# An antibody Fv against a bacterial BON domain-containing protein

The target is a bacterial BON domain-containing protein, possibly just one domain of it.

Target sequence: MTVHDPKPPLPASYRIRVDGLLDDRWVPWFDGLTLSRDGNGTTTLRGPVPDQAALHGLLVKIRDLGIILISVEVLDLPNTRPRQQL

Starting antibody Fv: VH: EVQLLESGGGLVQPGGSLRLSCAASGFTFSSYNMSWVRQAPGKGLEWVSSIIRIKNSTYYADSVKGRFTISRDNSKNTLYLQMNSLRAEDTAVYYCARFGSFIDFSKPYEIVWGQGTTVTVSS VL: QAVLTQPASLSASPGASASLTCTLRSGISVGSRIIYWYQQKPGSPPQYLLRYLPDALKQQGSGVPSRFSGSKDASANAGILLISGLQSEDEADYYCMILDSAQQVFGGGTKLTVL

Structure prediction before any mutation:
């Protein structure tokens, strides 16, 4: 093996919440993300997203379909210490 | 049966104010996004404003921003449009429209229309 | 530049077909958008006809005859409403629409005359 390995891009997992209940007919549109219906009228799309360009591509798909975006959260952040006190 | 019934239209002078109401029935009002769409005489459809069920966020066409206010009262199943500083170009039939639903995603963005109420702005 | 462009008028004979186009402006791809179609007769509100994305996600409005169909022409960047077997009752204004989150963006409409 070489003495130095290039750092591979690390895909992050995301949780993307949208308004509305997406049934499984929509799975092919979201690049292998899993869909779960949240019981409160929203759907969560979850899974790995290779890079920022792919993330923006997913957000563009949601916009183009006319789906209301609620939130986008990265799930694989390093440990982050909670904000202290009030 | 889904029904949207607009009211509050009428004749008003330029610079005046008018409040439109839209009474909704036949569906769970709070589960849907609502909008106003207008049509000037002999002209096409023009989106005016929307209110989203999530946090009641509001959106406006540039032509009405700052003059019109959309609101809803879920306890009365009623959508409102407060129109201030009216101009001749605001003359139109105003349609109440329902779109977006968390109950039935197969139809969440199909627009369901009311019968319209006429606003005439002239001196 | 209008977001959606429709020809102002179109005429066709009874029993023929009419192909109504809805062209998206440069920078917006028809392939990525759901195209909604509405019919409006004089004195009435618009009525939903259908929406089209790919065939798997198309939807016909309740009571809308199958002779109304949607498609896309990617080379023209346009949505297409096809009305086959034209009847006199099909004479109306036809609007296309796309959704941009909370905004409904309409075309200017096409007046279809059946002669």
């Amino acid at each position: 093996m070489t003495v130095h390995d290039p750092k591979p891009p690390l895909p992050a997992s995301y949780r993307i919440r949208v308004d509305g209940l997406l049934d499984d007919r929509w799975v092919p549109w979201f690049d292998g993300l899993t869909l779960s219906r949240d019981g409160n009228g929203t759907t969560t799309l979850r899974g790995p997203v290779p890079d920022q360009a792919a993330l923006h591509g997913l957000l563009v798909k949601i916009r183009d379909l006319g789906i209301i975006l609620i939130s986008v959260e990265v799930l694989d952040l390093p440990n982050t210490r909670p904000r202290q006190q009030l | 049966e889904v029904q949207l019934l607009e009211s509050g239209g009428g004749l008003v002078q330029p610079g005046g104010s008018l409040r439109l109401s839209c009474a909704a029935s036949g569906f769970t009002f709070s589960s849907y996004n609502m909008s106003w769409v207008r049509q000037a005489p002999g002209k096409g459809l023009e989106w005016v404003s929307s209110i989203i069920r999530i946090k009641n966020s509001t959106y406006y066409a540039d032509s009405v921003k700052g003059r019109f206010t959309i609101s809803r009262d879920n306890s009365k199943n009623t959508l409102y449009l407060q129109m201030n500083s009216l101009r001749a170009e605001d003359t139109a039939v105003y349609y109440c429209a329902r779109f977006g639903s968390f109950i039935d995603f197969s139809k969440p963005y199909e627009i369901v229309w009311g019968q319209g109420t006429t606003v005439t702005v002239s001196s | 530049q209008a977001v959606l462009t429709q020809p102002a008028s179109l005429s066709a004979s009874p029993g023929a077909s009419a192909s109504l186009t809805c062209t998206l402006r440069s920078g917006i791809s028809v392939g990525s958008r759901i195209i909604y179609w509405y019919q409006q007769k004089p004195g009435s509100p618009p009525q939903y006809l259908l929406r089209y994305l790919p065939d798997a996600l198309k939807q016909q409005g309740s009571g809308v005859p199958s002779r109304f169909s949607g498609s896309k022409d990617a080379s023209a960047n346009a949505g297409i409403l096809l009305i086959s077997g034209l009847q006199s009752e099909d004479e109306a204004d036809y609007y296309c629409m796309i959704l941009d989150s909370a905004q409904q963006v309409f075309g200017g409409g096409t007046k279809l005359t059946v002669l």

Numbering is sequential along each chain. Binder residues are marked VH or VL, and unmarked residues are the target's.

The site combines a hydrophobic patch (Trp26, Trp29, Leu65), loops around Leu21 and Ile67, and the acidic residues Asp19 and Asp64. All structures and binding outcomes here are computed, with nothing measured.

## The tryptophan patch and its surroundings

Which label fits tyrosine in place of VH Phe105, alanine in place of VL Ile34 and tyrosine in place of VL Leu57: beneficial, detrimental or neutral?

Prediction: Neutral, so the start remains the running best. VH Tyr105 trades Trp26 for Arg25, VL Ala34 exchanges Leu65 packing for a backbone hydrogen bond with Asp64, and VL Tyr57 adds a bond to Arg25's backbone. Gains and losses may cancel.

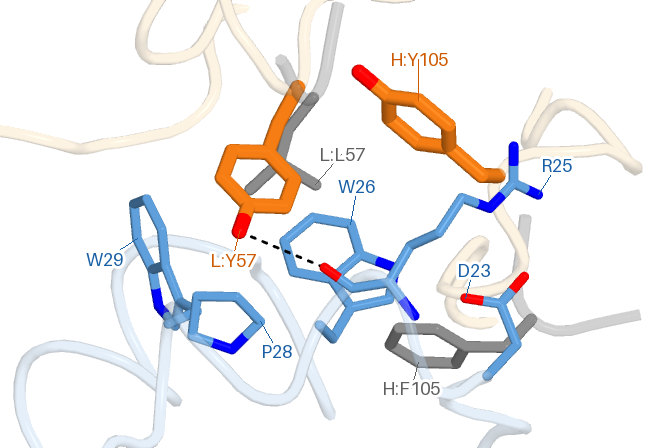
Tyrosines in place of VH Phe105 and VL Leu57 near Arg25, Trp26 and Trp29, with the old binder laid onto the new pose (old side chains gray, new orange, target blue). Each close-up shows one of several predicted models, with close polar atoms joined by dashes; only those that persist from model to model count as bonds in the text.

Do asparagines in place of VH Arg53 and VH Phe102 strengthen or weaken the complex?

Prediction: They weaken it greatly, and the candidate cannot be placed reliably. VH Arg53 had a salt bridge to Asp19 and a hydrogen bond to Gly41's backbone, while VH Phe102 only grazed the target. Losing the arginine is the likelier cause.

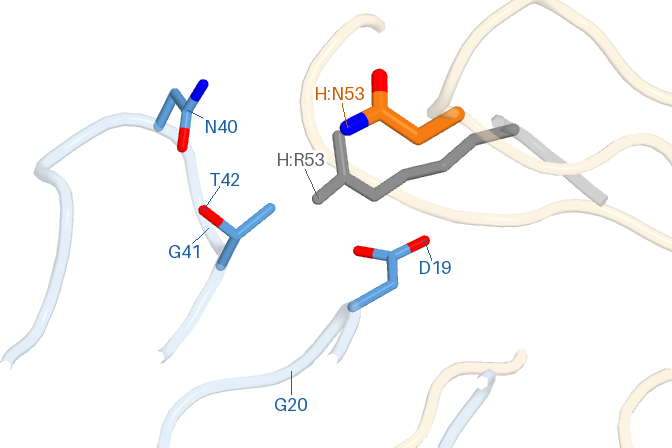
Asparagine in place of VH Arg53, near Asp19 and Gly41.

Suppose VL Leu53 becomes phenylalanine. Is that an upgrade for binding?

Prediction: Yes, and this becomes the running best. The ring keeps leucine's contacts with Trp29 and Leu65 and also reaches Trp26, while VL Leu57 picks up Arg25. A larger aromatic side chain probably covers the tryptophan patch more fully.

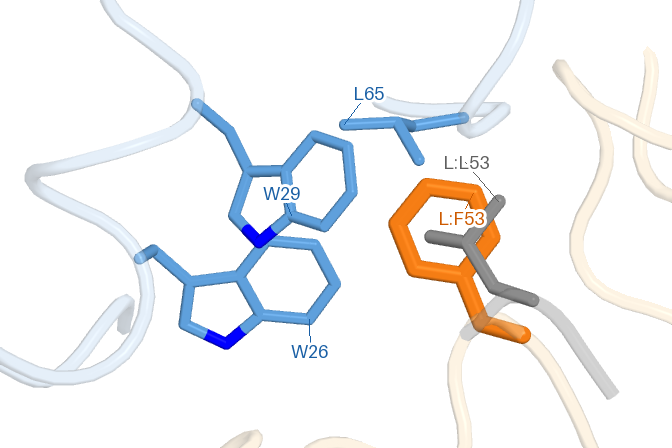
Phenylalanine in place of VL Leu53, beside Trp26, Trp29 and Leu65.

## Around Arg63 and Asp19

What's the verdict on glutamine in place of VL Asp100?

Prediction: Neutral, and not kept. Aspartate only brushes Arg63, and glutamine finds no lasting partner, so little seems to depend on this charge. A new hydrogen bond from VH Ser101 to Asp19's backbone brings no evident benefit.

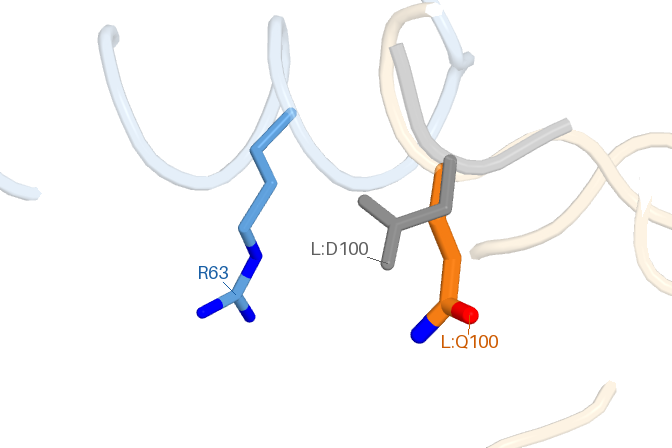
Glutamine in place of VL Asp100, near Arg63.

Is a candidate with lysine in place of VH Arg53, valine in place of VH Ser101 and tyrosine in place of VL Leu57 beneficial, detrimental or neutral?

Prediction: Neutral, and not kept. Lysine, also positive, preserves the Asp19 salt bridge. Valine adds a backbone bond with Leu21 and rests against Ile67. Tyrosine bonds to Arg25's backbone but gives up Trp29, possibly offsetting those gains.

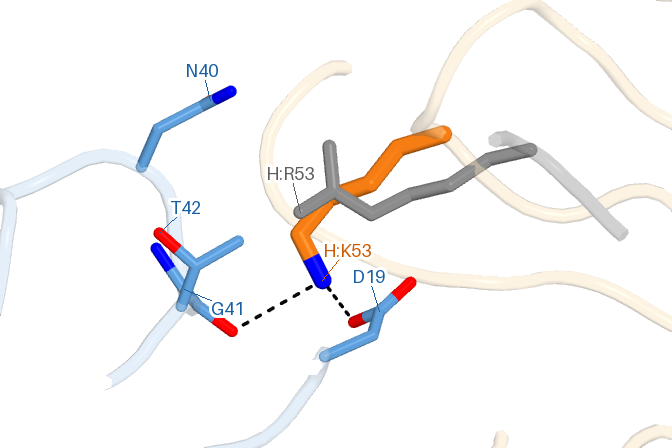
Lysine in place of VH Arg53, near Asp19 and Gly41.

Do threonine in place of VH Ser101 and lysine in place of VL Ser101 strengthen or weaken the complex?

Prediction: They do neither, and the running best stands. Like the serines, threonine only skims Asp19 to Leu21, and lysine only skims Gly66 and Ile68. Neither forms a firm interaction.

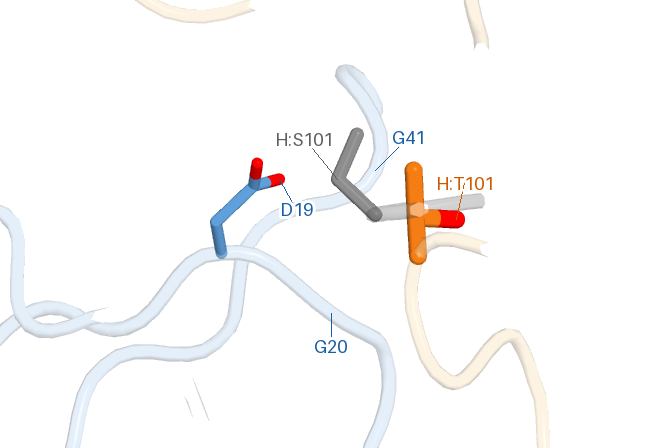
Threonine in place of VH Ser101, near Asp19, Gly20 and Gly41.

## The Leu21 loop and neighbouring hydrophobic surface

Suppose a candidate has asparagine in place of VH Ser101, leucine in place of VH Ile103 and phenylalanine in place of VL Ile28. Is that an upgrade?

Prediction: Yes, and all three mutations join the running best. Both VH positions go from marginal contact to backbone hydrogen bonds with Leu21. Asparagine also bonds to Asp19's backbone, while leucine nestles against Trp26 and Ile67 and bonds to Trp26 through its own backbone. Branching farther from the backbone than isoleucine may help leucine fit. VL position 28 makes no stable contact either way, and individual contributions remain unresolved.

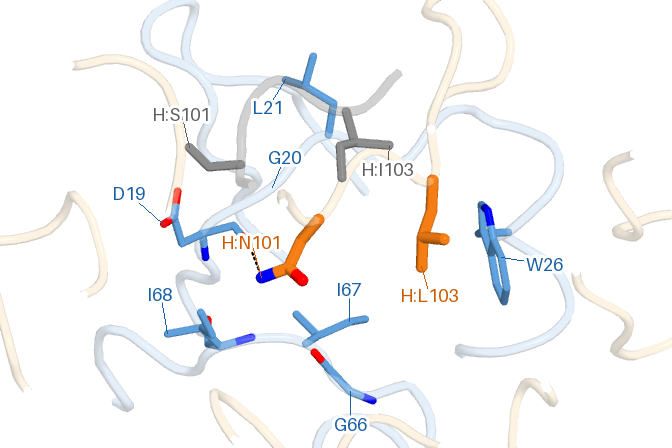
Leucine in place of VH Ile103 and asparagine in place of VH Ser101 near Asp19, Leu21, Trp26 and Ile67, with the old binder laid onto the new pose.

What's the verdict on aspartate in place of VH Asn33, valine in place of VH Phe102 and glutamate in place of VL Ile34?

Prediction: Strongly unfavourable, with no dependable binding arrangement. In the running best, VL Ile34 lies against Trp26 and Leu65, VH Phe102 against Leu21, and VH Asn33 near Asp19. Burying one carboxylate and placing another beside an acid could both be costly.

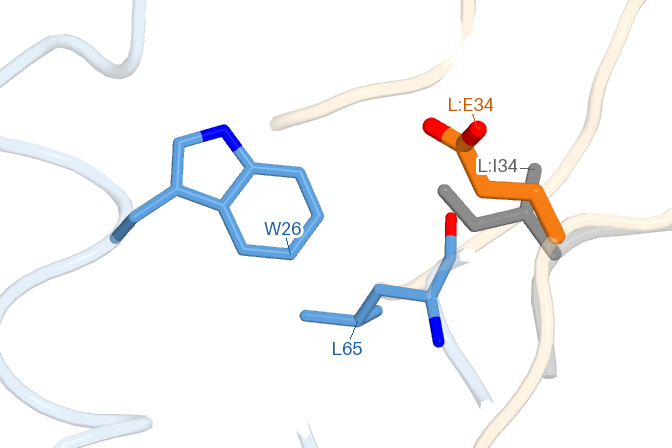
Glutamate in place of VL Ile34, laid onto the earlier pose beside Trp26 and Leu65.

Are leucines in place of VH Phe102 and VL Phe53 beneficial, detrimental or neutral?

Prediction: Detrimental. VH Leu102 loses hold of Leu21. VL Leu53 still touches both tryptophans and Leu65, but it reverses an earlier gain, so its smaller surface plausibly contributes.

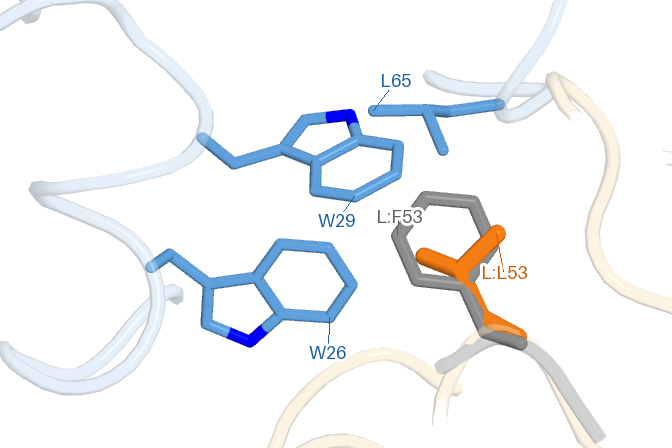
Leucine in place of VL Phe53, beside Trp26, Trp29 and Leu65.

Do lysine in place of VH Asn101 and tryptophan in place of VL Ile34 strengthen or weaken the complex?

Prediction: They weaken it. Lysine keeps the Leu21 backbone bond but loses the one to Asp19, and tryptophan keeps Trp26 but loses Leu65. Other contacts disappear too, including VH Leu103's packing with Trp26, suggesting that the added bulk disturbs the fit.

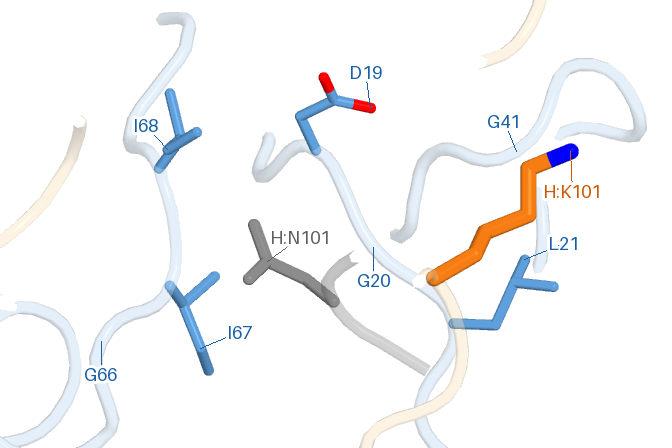
Lysine in place of VH Asn101, near Asp19, Leu21 and Ile67.

## The Arg63 to Gly66 edge

Would lysine in place of VL Leu99 and glutamate in place of VL Asp100 be an upgrade?

Prediction: No, more of a wash, and neither is kept. Lysine meets Gly66 as leucine does, and glutamate stays at the fringe of Arg63. This edge appears tolerant.

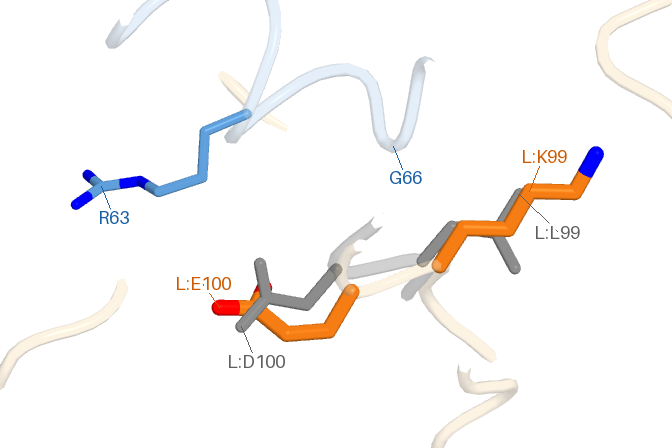
Lysine in place of VL Leu99 and glutamate in place of VL Asp100, near Arg63 and Gly66.

What's the verdict on serine in place of VH Lys107, with methionines in place of VL Arg33 and VL Ser101?

Prediction: Unfavourable, with weaker binding. VL Met33 still touches Asp64 but cannot form arginine's salt bridge. The other positions had only glancing contacts, so that bridge probably outweighs any repulsion between VL Arg33 and the target's Arg63.

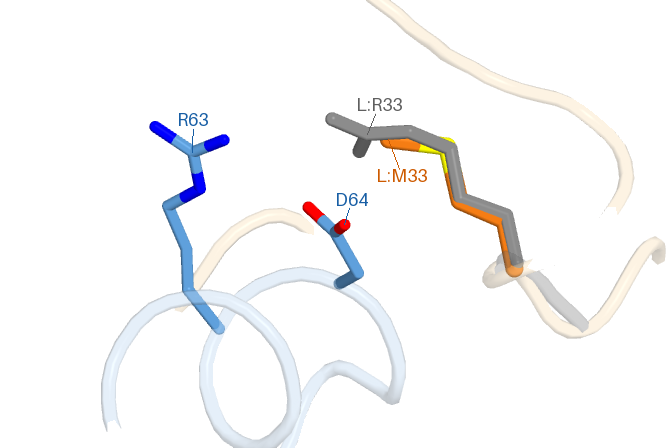
Methionine in place of VL Arg33, near Arg63 and Asp64.

## The VH loops along Asp19 to Leu21

Which label suits serine in place of VH Asn101 with arginine in place of VH Phe102: beneficial, detrimental or neutral?

Prediction: Neutral, and not kept. Serine loses the bonds to Asp19 and Leu21, and arginine loses the Leu21 packing. The contacts do not explain this tolerance, but neither replaced residue seems essential.

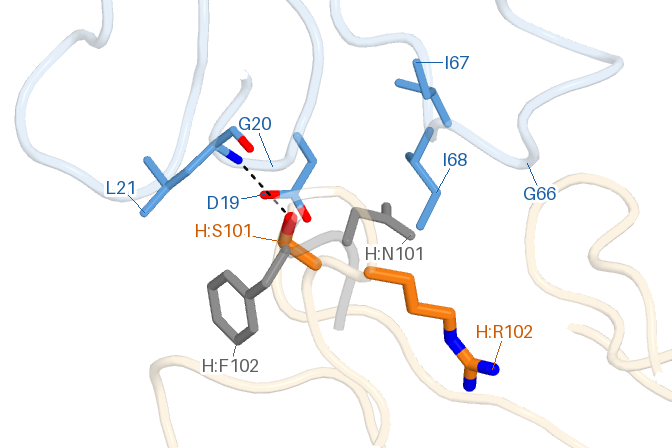
Serine in place of VH Asn101 and arginine in place of VH Phe102, near Asp19 and Leu21.

Do lysine in place of VH Arg53 and valine in place of VL Leu57 strengthen or weaken the complex?

Prediction: They weaken it. Lysine retains the Asp19 salt bridge but drops hydrogen bonds to the Asn40 and Gly41 backbones. The shorter valine holds Arg25 but misses Trp26. Lysine's presence in an earlier neutral candidate casts some suspicion on valine.

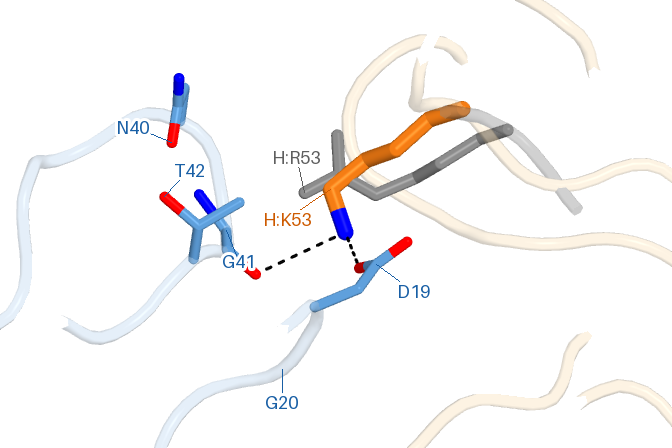
Lysine in place of VH Arg53, near Asp19, Asn40 and Gly41.

Suppose a candidate has asparagine in place of VH Phe102 and glutamine in place of VL Asp100. Is that an upgrade?

Prediction: Yes, and both enter the running best. Asparagine still lies against Leu21, glutamine has no regular partner, and some contacts elsewhere vanish, so the contacts leave the gain unexplained. Glutamine's earlier neutrality hints at asparagine, though the background differs. The result also supports blaming the earlier double-asparagine setback on losing VH Arg53.

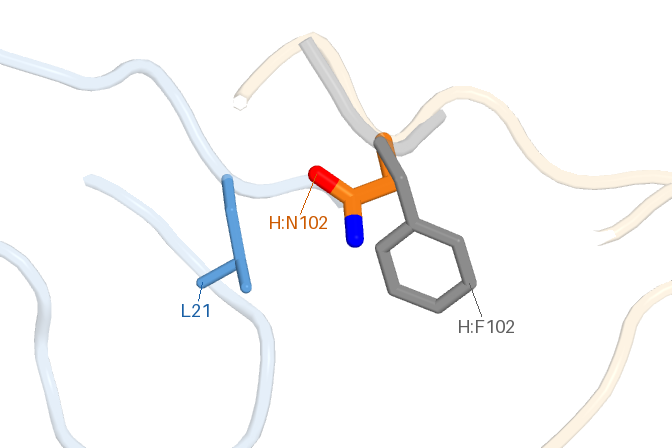
Asparagine in place of VH Phe102, beside Leu21.

What's the verdict on valine in place of VH Asn101 and phenylalanine in place of VH Asn102?

Prediction: Unfavourable. Valine trades the Asp19 hydrogen bond for a Leu21 backbone bond and Ile67 packing, while phenylalanine keeps the Leu21 contact. New backbone bonds to Asp23 and Arg25 elsewhere do not compensate. Partly undoing the previous candidate may be responsible.

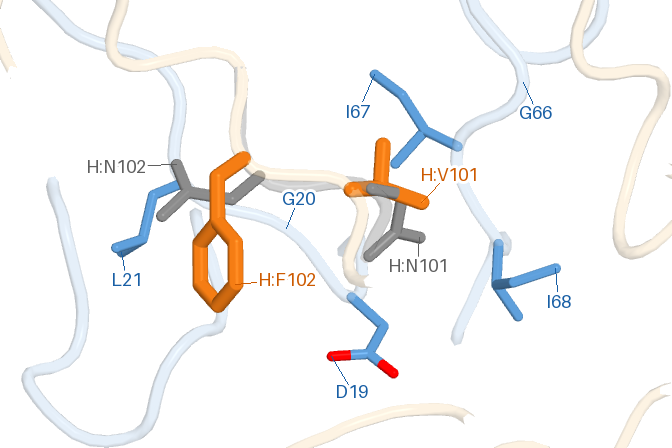
Valine in place of VH Asn101 and phenylalanine in place of VH Asn102, near Asp19, Leu21 and Ile67.

## Beside Gly66

Is asparagine in place of VL Leu99 beneficial, detrimental or neutral?

Prediction: Neutral, and not kept. Leucine by now only grazes Arg63, Asp64 and Gly66, whereas asparagine settles against Gly66. Glycine offers no side chain to bury, which may explain why a polar residue serves equally well.

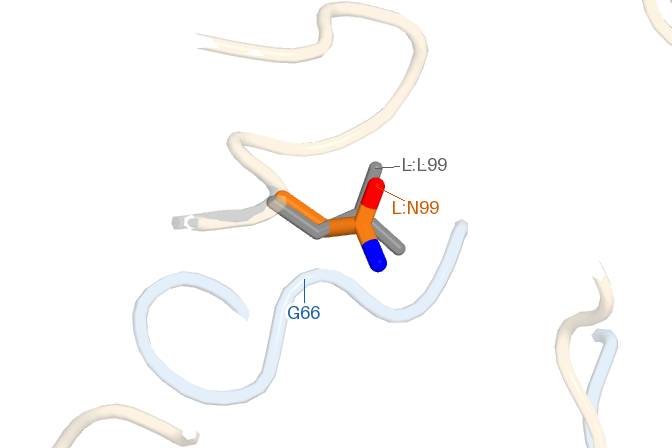
Asparagine in place of VL Leu99, beside Gly66.

Do glutamines in place of VH Asn101 and VL Leu99 strengthen or weaken the complex?

Prediction: They do neither, and the running best stands. VH Gln101 loses the bond to Asp19's backbone, while VL Gln99 meets Gly66. Both changes may be minor, or they may cancel.

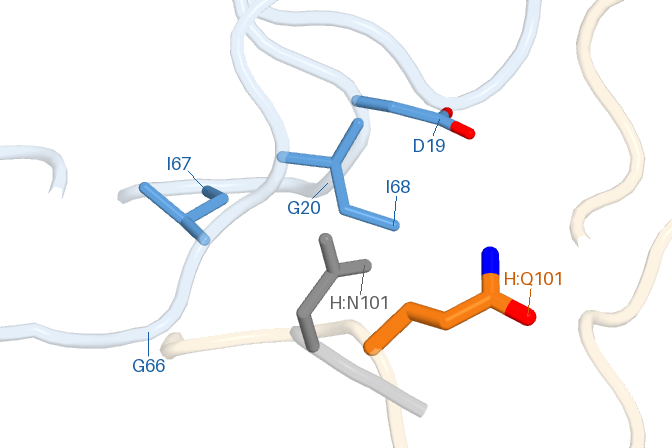
Glutamine in place of VH Asn101, near Asp19, Gly20 and Ile67.

## The whole interface

The overall best design is predicted to bind far better than the start, with a confidently modelled interface. It carries VH Asn101, VH Asn102, VH Leu103, VL Phe28, VL Phe53 and VL Gln100.

Final sequence: VH: EVQLLESGGGLVQPGGSLRLSCAASGFTFSSYNMSWVRQAPGKGLEWVSSIIRIKNSTYYADSVKGRFTISRDNSKNTLYLQMNSLRAEDTAVYYCARFGNNLDFSKPYEIVWGQGTTVTVSS VL: QAVLTQPASLSASPGASASLTCTLRSGFSVGSRIIYWYQQKPGSPPQYLLRYFPDALKQQGSGVPSRFSGSKDASANAGILLISGLQSEDEADYYCMILQSAQQVFGGGTKLTVL

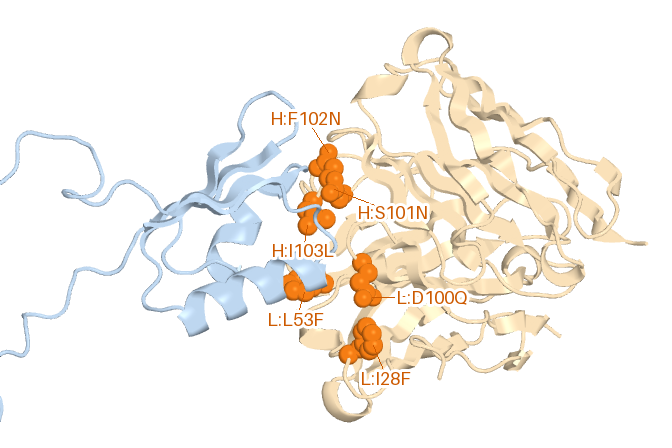
The final complex, with the target pale blue, the binder pale orange and side chains that differ from the start as orange spheres.

What does this target want from a binder?

The predictions favour a hydrophobic centre flanked by positive charges. An aromatic ring at VL position 53, the only gain isolated by a single mutation, covers Trp26, Trp29 and Leu65, supported by VL Ile34, VL Leu57 and VH Leu103. VH Arg53 pairs with Asp19, and VL Arg33 with Asp64. Along Asp19 to Leu21, the best-predicted combination has asparagines at VH positions 101 and 102, with backbone hydrogen bonding from VH Leu103. VL positions 99 and 100 are permissive.

Although the evidence comes from combined mutations, the predictions argue against removing either positive charge, putting an acid or a bulky ring at VL position 34, and shortening VL Leu57.